# Fitting a minibinder to a helix-turn-helix protein

The target's only tryptophan sits in a loop, followed by glycine, proline, isoleucine, leucine and asparagine. This stretch and the nearby helices form the site studied here, on a helix-turn-helix domain-containing protein from Burkholderiaceae.

Target sequence: MESTEITINEHGFYQFPIRDIRRLFVVLVALERTGLTSTVALEDLTGHHRHTIAGDLQRLRTELYVDISVTDGLSEKRRPVKLYELVGWGPILNREGVVAAAQATEVL

Starting 75-residue minibinder: MSREEREREREEREAREAAKEFIENELVPVIKNPRESEELREAIREAVEEVDRTDVDELMSYVIRVIREIAEKFQ

Predicted structure:
């Protein structure tokens, strides 16, 4: 019998399995670390696919009322992209709790 | 009941208890307001005890739904 371990990537983000709510928290923590950034940059940091990250940011913003700004900008390659920035945590999520949950490696 | 069936039942029971403990200790504190944090705790406890389920993915989906319901109170 083998168990699945939660690994950590080179940027310090744990690699939780798909459908684990901690993946949402990893994205939020990564956004706080970077400041204004794109889903491509967040993909590099978290190891999550950029389309999944875009969906997660929309859930955080629209369902959990995290104050995330979305503006038009340019990538490092001068291509049009959406830029995201954590402006505030909103009324629902406790920052310290989210940070701790993103580092909680219990396999479920 | 066979040896393998008893072992599987024990493992499933242990997995449910581990998931409950994890949610209570690590996910409940994600909610900022203490009253709403306790609401999430109670909802999870009820889901684990009242729903005879073995699938942790379903429990996680339920947790997300309860958090969203808490959030809807701020609309």
């Amino acid at each position: 019998m083998e168990s699945t371990e939660i690994t950590i990537n080179e940027h310090g983000f744990y690699q939780f399995p798909i459908r684990d709510i901690r993946r949402l928290f990893v994205v939020l923590v990564a956004l706080e670390r970077t400041g204004l950034t794109s889903t491509v940059a967040l993909e590099d940091l978290t190891g999550h696919h950029r389309h999944t990250i875009a969906g997660d940011l929309q859930r955080l913003r629209t369902e959990l009322y995290v104050d995330i700004s979305v503006t038009d900008g340019l990538s490092e390659k001068r291509r049009p992209v959406k830029l995201y920035e954590l402006v505030g945590w909103g009324p629902i999520l406790n920052r310290e709790g989210v940070v701790a949950a993103a580092q909680a490696t219990e396999v479920l | 009941m066979s040896r393998e069936e008893r072992e599987r039942e024990r493992e499933e029971r242990e997995a449910r208890e581990a998931a409950k403990e994890f949610i209570e200790n690590e996910l409940v504190p994600v909610i900022k307001n203490p009253r709403e944090s306790e609401e999430l705790r109670e909802a999870i406890r009820e889901a684990v005890e009242e729903v005879d389920r073995t699938d942790v993915d379903e429990l996680m989906s339920y947790v997300i739904r309860v958090i969203r319901e808490i959030a809807e109170k701020f609309q």

The binder meets the target mainly through helices 1 and 3. Each mutant is compared with the parent sequence, the best design up to that point. Every structure, and every gain, loss or tie, is a computed estimate rather than a measurement.

## 1. E26W and L27N

With E26W and L27N, the modelled interface deteriorates. In the parent's helix 1, E26 rests against target A104 and L27 against target I21. The mutant has no reliable pose, so the bulky tryptophan, the polar asparagine or both could be responsible.

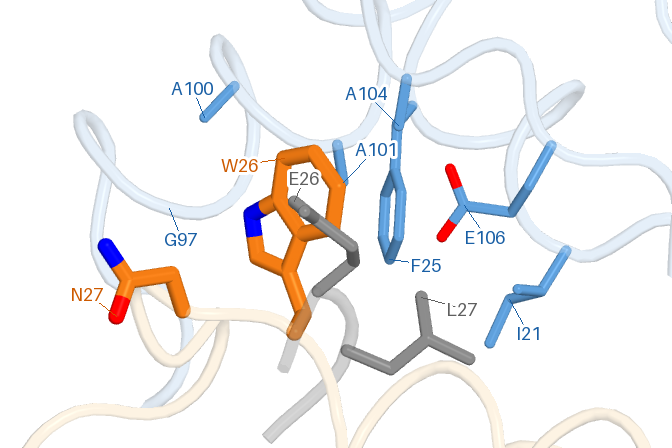
E26W and L27N near target I21, F25 and A104, with old side chains in gray, new ones in orange and target residues in blue. Dashes in these pictures mark polar contacts in a single prediction; the text goes by what most predictions agree on, which may be fewer bonds.

## 2. A71I

A71I also makes the modelled interface deteriorate. The alanine, in binder helix 3, lies against target I92, while the mutant cannot be placed with confidence. Isoleucine branches close to the backbone and may fit awkwardly here.

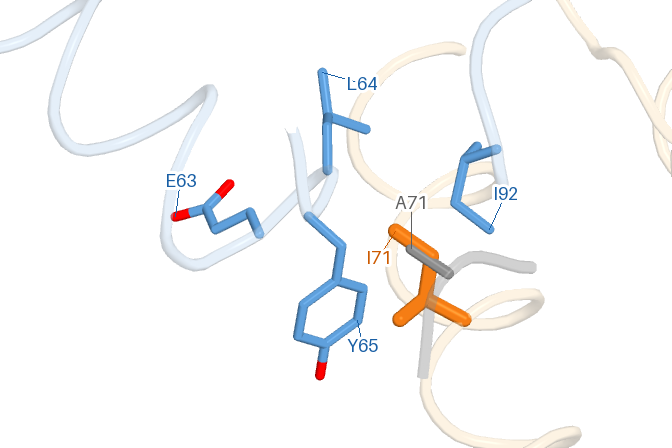
A71I beside target Y65 and I92.

## 3. E26R and A71L

The modelled interface holds about level under E26R and A71L. Binder R26 keeps the contact with target A104 and adds a salt bridge to E106, while binder L71 reaches target Y65 as well as I92. Position 71 can apparently accept a larger residue, but the pair brings no net gain and is not kept.

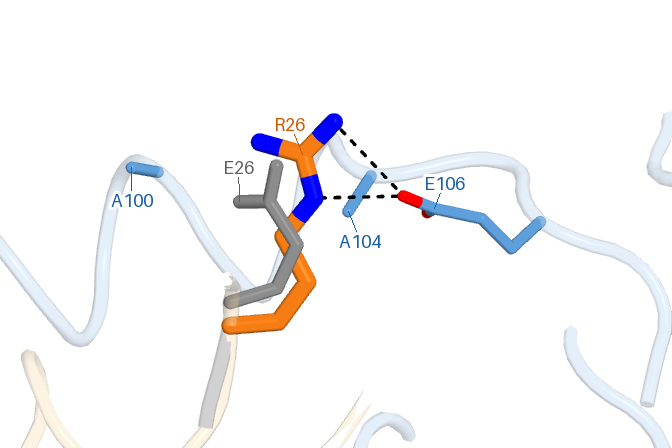
E26R with target A100, A104 and E106.

## 4. F22L and I67V

F22L with I67V causes a sharp deterioration of the modelled interface. Binder F22 had touched target R22, A104, E106 and L108, whereas binder I67 only grazed target I21 and L64. No dependable pose remains. Losing the broad aromatic ring is the likelier cause, though neither substitution is tested alone.

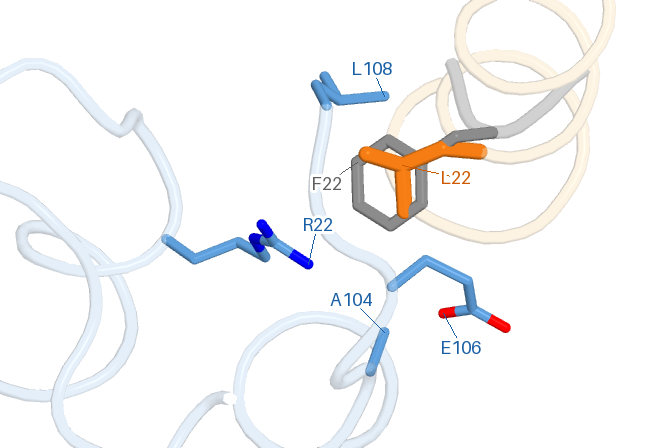
F22L among target R22, A104, E106 and L108.

## 5. L27Q and A71Y

Combining L27Q and A71Y, the modelled interface deteriorates. The original binder residues make nonpolar contacts with target I21 and I92 respectively, and the mutant's placement is uncertain. Added polarity at 27 or bulk at 71 could explain it.

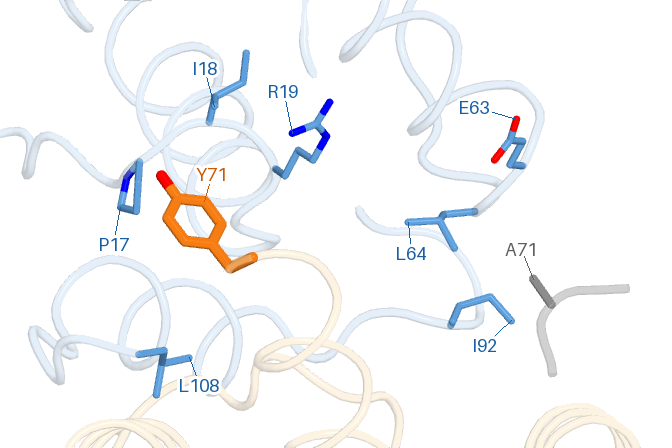
A71Y laid onto the earlier pose, near target E63, L64 and I92.

## 6. E11R

E11R improves the modelled interface greatly. Neither side chain at this helix 1 position touches the target consistently, so direct contacts do not explain the gain. The pose does shift: binder F22 leaves target R22 and L108 for the hydrophobic I21 and F25, and binder L27 lets go of target I21. The charge reversal may act indirectly. This mutant becomes the parent sequence.

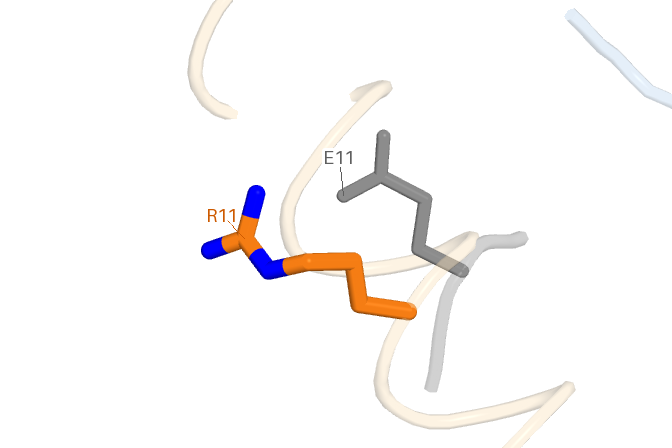
E11R, with the old binder laid onto the new pose and no target residue close enough to draw.

## 7. M60I

The modelled interface deteriorates badly with M60I. From binder helix 3, methionine spans target R19, I21 and R59, but isoleucine reaches only I21. The binder moves, F22 slips off target F25, and binder V56 loses its backbone hydrogen bond to target R19. Losing touch with that arginine may be part of the cost.

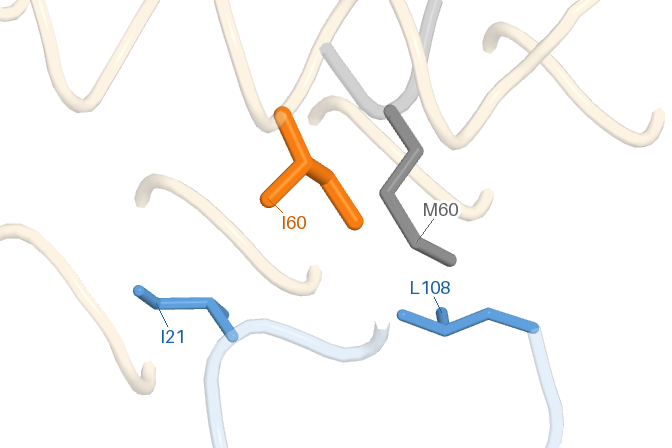
M60I near target I21 and L108, with the old binder laid onto the new pose.

## 8. I64M

I64M likewise brings a steep deterioration in the modelled interface. Binder I64 nestles among target I21, L24, R59, E63 and L64, and methionine gives up R59 and E63. The pose shifts, taking binder F22 away from target I21 and F25. Compact isoleucine seems to seat helix 3 better than a flexible chain does.

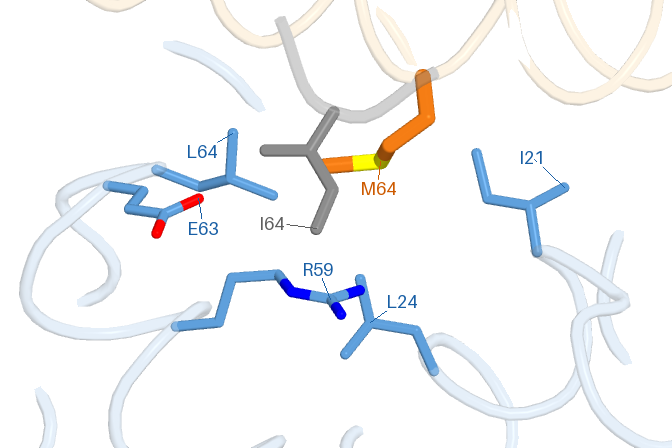
I64M among target I21, L24, R59, E63 and L64.

## 9. V63I and A71H

Together, V63I and A71H make the modelled interface deteriorate severely. Binder V63 sat against target I21, which the larger isoleucine only brushes. Binder H71 adds target Y65 and P91 to the alanine's contact with I92, yet binder F22 loses target F25. Extra local contacts may come at the expense of the overall fit.

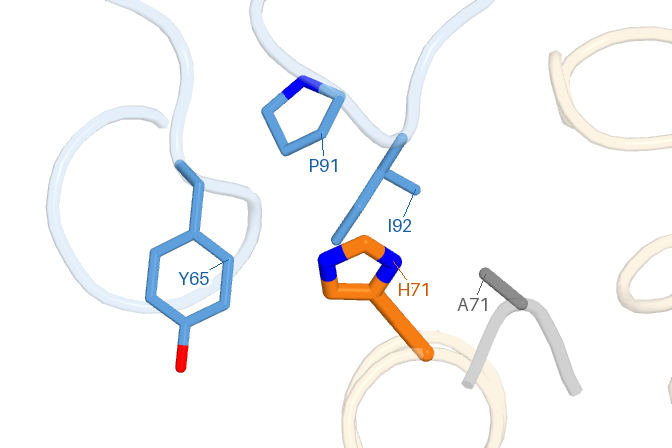
A71H against target Y65, P91 and I92.

## 10. E17L

E17L leaves the modelled interface essentially unchanged. In binder helix 1, the glutamate skims target L108 and the leucine settles against it. This nonpolar pairing at the target's very last residue appears to be worth little, and the parent sequence stays.

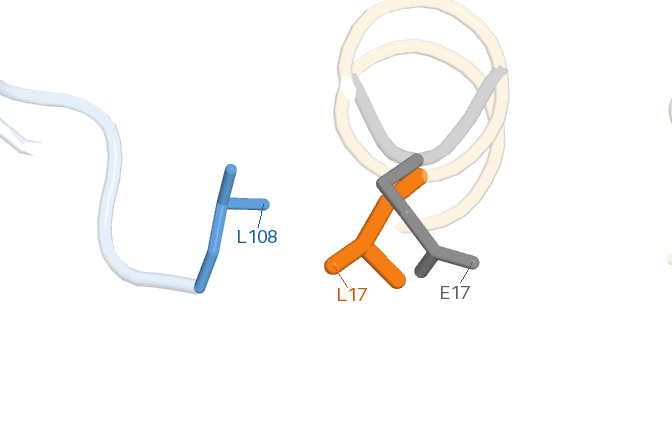
E17L next to target L108.

## 11. V56A and M60V

Under V56A and M60V, the modelled interface improves. Binder A56 still leans on target R19, though without the valine's backbone hydrogen bond. Binder V60 gives up target R59 but keeps I21 and, unlike the earlier isoleucine, R19. Binder F22 also regains target R22.

Smaller side chains may let helix 3 settle more comfortably, but the credit cannot be divided. Both substitutions join E11R in the parent sequence.

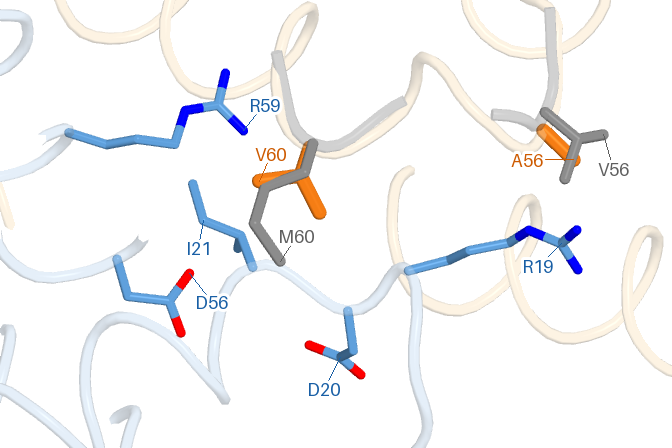
V56A and M60V near target R19, I21 and R59.

## 12. A18P and F22Y

A18P plus F22Y makes the modelled interface deteriorate markedly. Binder Y22 touches the same target residues as phenylalanine, I21, R22 and F25, while binder P18 loses the alanine's faint contact with target D20 and R22. These contacts explain little. Proline may distort helix 1, or the tyrosine hydroxyl may sit poorly on a largely nonpolar patch.

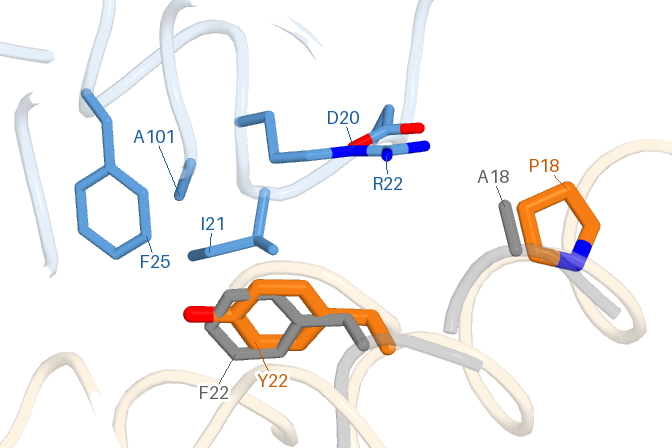
A18P and F22Y with target D20, I21, R22 and F25.

## 13. V30T

A large deterioration of the modelled interface follows V30T. Like valine, the binder's threonine contacts target F25, G97 and V98 and makes a backbone hydrogen bond with N94. The shape is similar, so placing a hydroxyl in hydrophobic surroundings is the probable penalty. Binder E26 also loses its salt bridge to target R22.

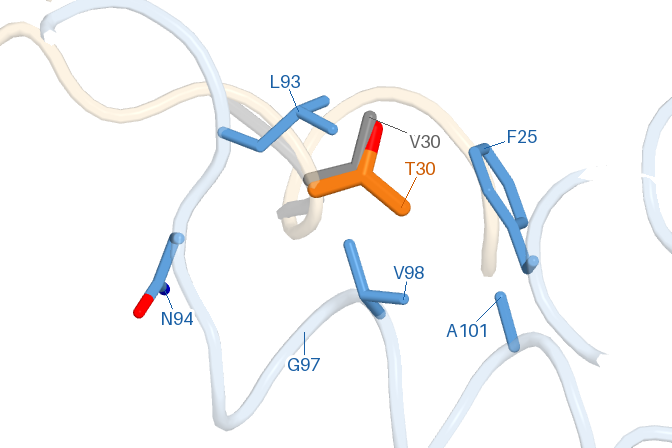
V30T among target F25, N94, G97 and V98.

## 14. K32Y

With K32Y, the modelled interface stays much the same. This binder loop residue loses its hydrogen bond to the backbone of target G90 and its contact with L93, but still touches N94 and keeps the backbone-to-backbone bond with I92. The main chain may matter more than the side chain here. The parent retains lysine.

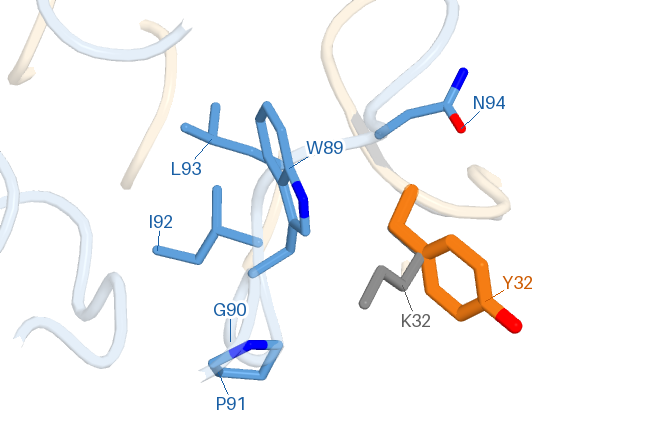
K32Y along the target loop from W89 to N94.

## 15. A56W and D57G

The modelled interface deteriorates heavily with A56W and D57G. Binder A56 had rested on target R19, and binder D57 formed a salt bridge with it. Tryptophan contacts target L108 instead, glycine hardly reaches R19, and binder A15 loses the arginine too. Dismantling this cluster probably drives the loss, though glycine may also loosen helix 3.

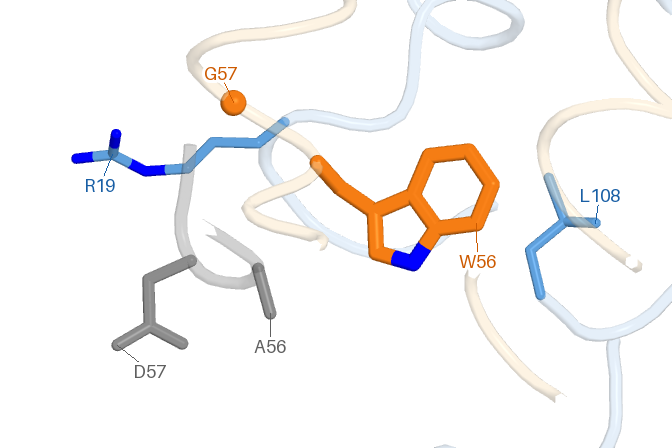
A56W and D57G with target R19 and L108, the old binder laid onto the new pose.

## 16. V30P

V30P makes the modelled interface deteriorate. Binder P30 preserves valine's contacts with target F25, G97 and V98 and the backbone bond with N94, so no missing contact accounts for it. Proline is nonpolar but lacks a backbone amide hydrogen, and may strain the end of helix 1.

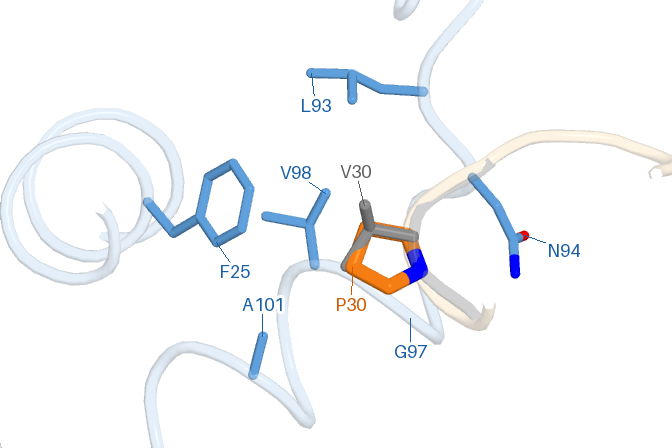
V30P beside target F25, N94, G97 and V98.

## 17. R68S

After R68S, the modelled interface deteriorates strongly. Binder R68 hydrogen-bonds to target Y65 and to the backbone of target E63, and serine keeps only the latter. The pose shifts, separating binder F22 from target F25 and binder E26 from target R22. Arginine's long reach appears to help hold the whole binder in place.

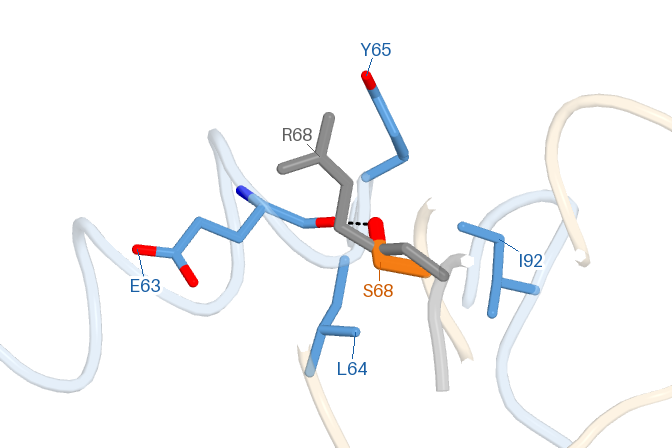
R68S near target E63, L64 and Y65.

## 18. E72R

E72R makes no real difference to the modelled interface. Neither side chain at this helix 3 position keeps hold of the target, and the substitution is not retained. Swapping glutamate for arginine is evidently no general recipe.

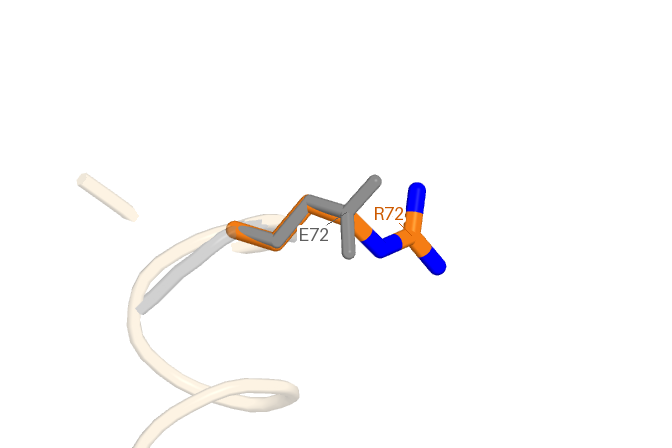
E72R, with no target residue close enough to draw.

## What this target wants from a binder

The best design carries E11R, V56A and M60V. Its interface is confidently predicted and ranks far above the starting one.

Final sequence: MSREERERERREREAREAAKEFIENELVPVIKNPRESEELREAIREAVEEVDRTDADELVSYVIRVIREIAEKFQ

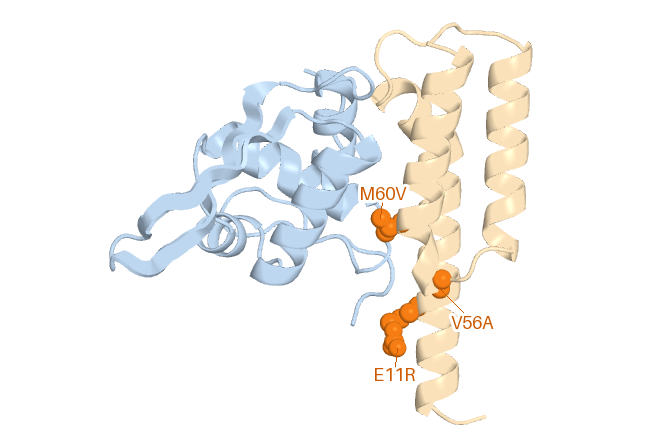
The final complex, with the target in pale blue, the binder in pale orange and side chains that differ from the start as orange spheres.

On helix 1, the predictions favor phenylalanine at 22 against target I21, R22 and F25, and valine at 30 against target F25, G97 and V98. Binder E26 pairs with target R22, and the backbone at binder positions 29, 30 and 32 hydrogen-bonds to the target loop at I92 and N94. Arginine is preferred at binder position 11, for reasons that remain unclear.

On helix 3, they favor the small pair A56 and V60 around target R19, with binder D57 supplying the opposite charge. Binder position 64 suits isoleucine, set against target L24, R59 and L64. Position 68 suits arginine, which bridges target E63 and Y65, and alanine suffices at 71 against target I92.

The models argue against a hydroxyl or proline at binder position 30, methionine at 64, serine at 68, and isoleucine at 60 or 71. Added contacts alone are a poor guide: many of the steepest predicted losses pull binder F22 off target F25, even when the substitution lies on another helix.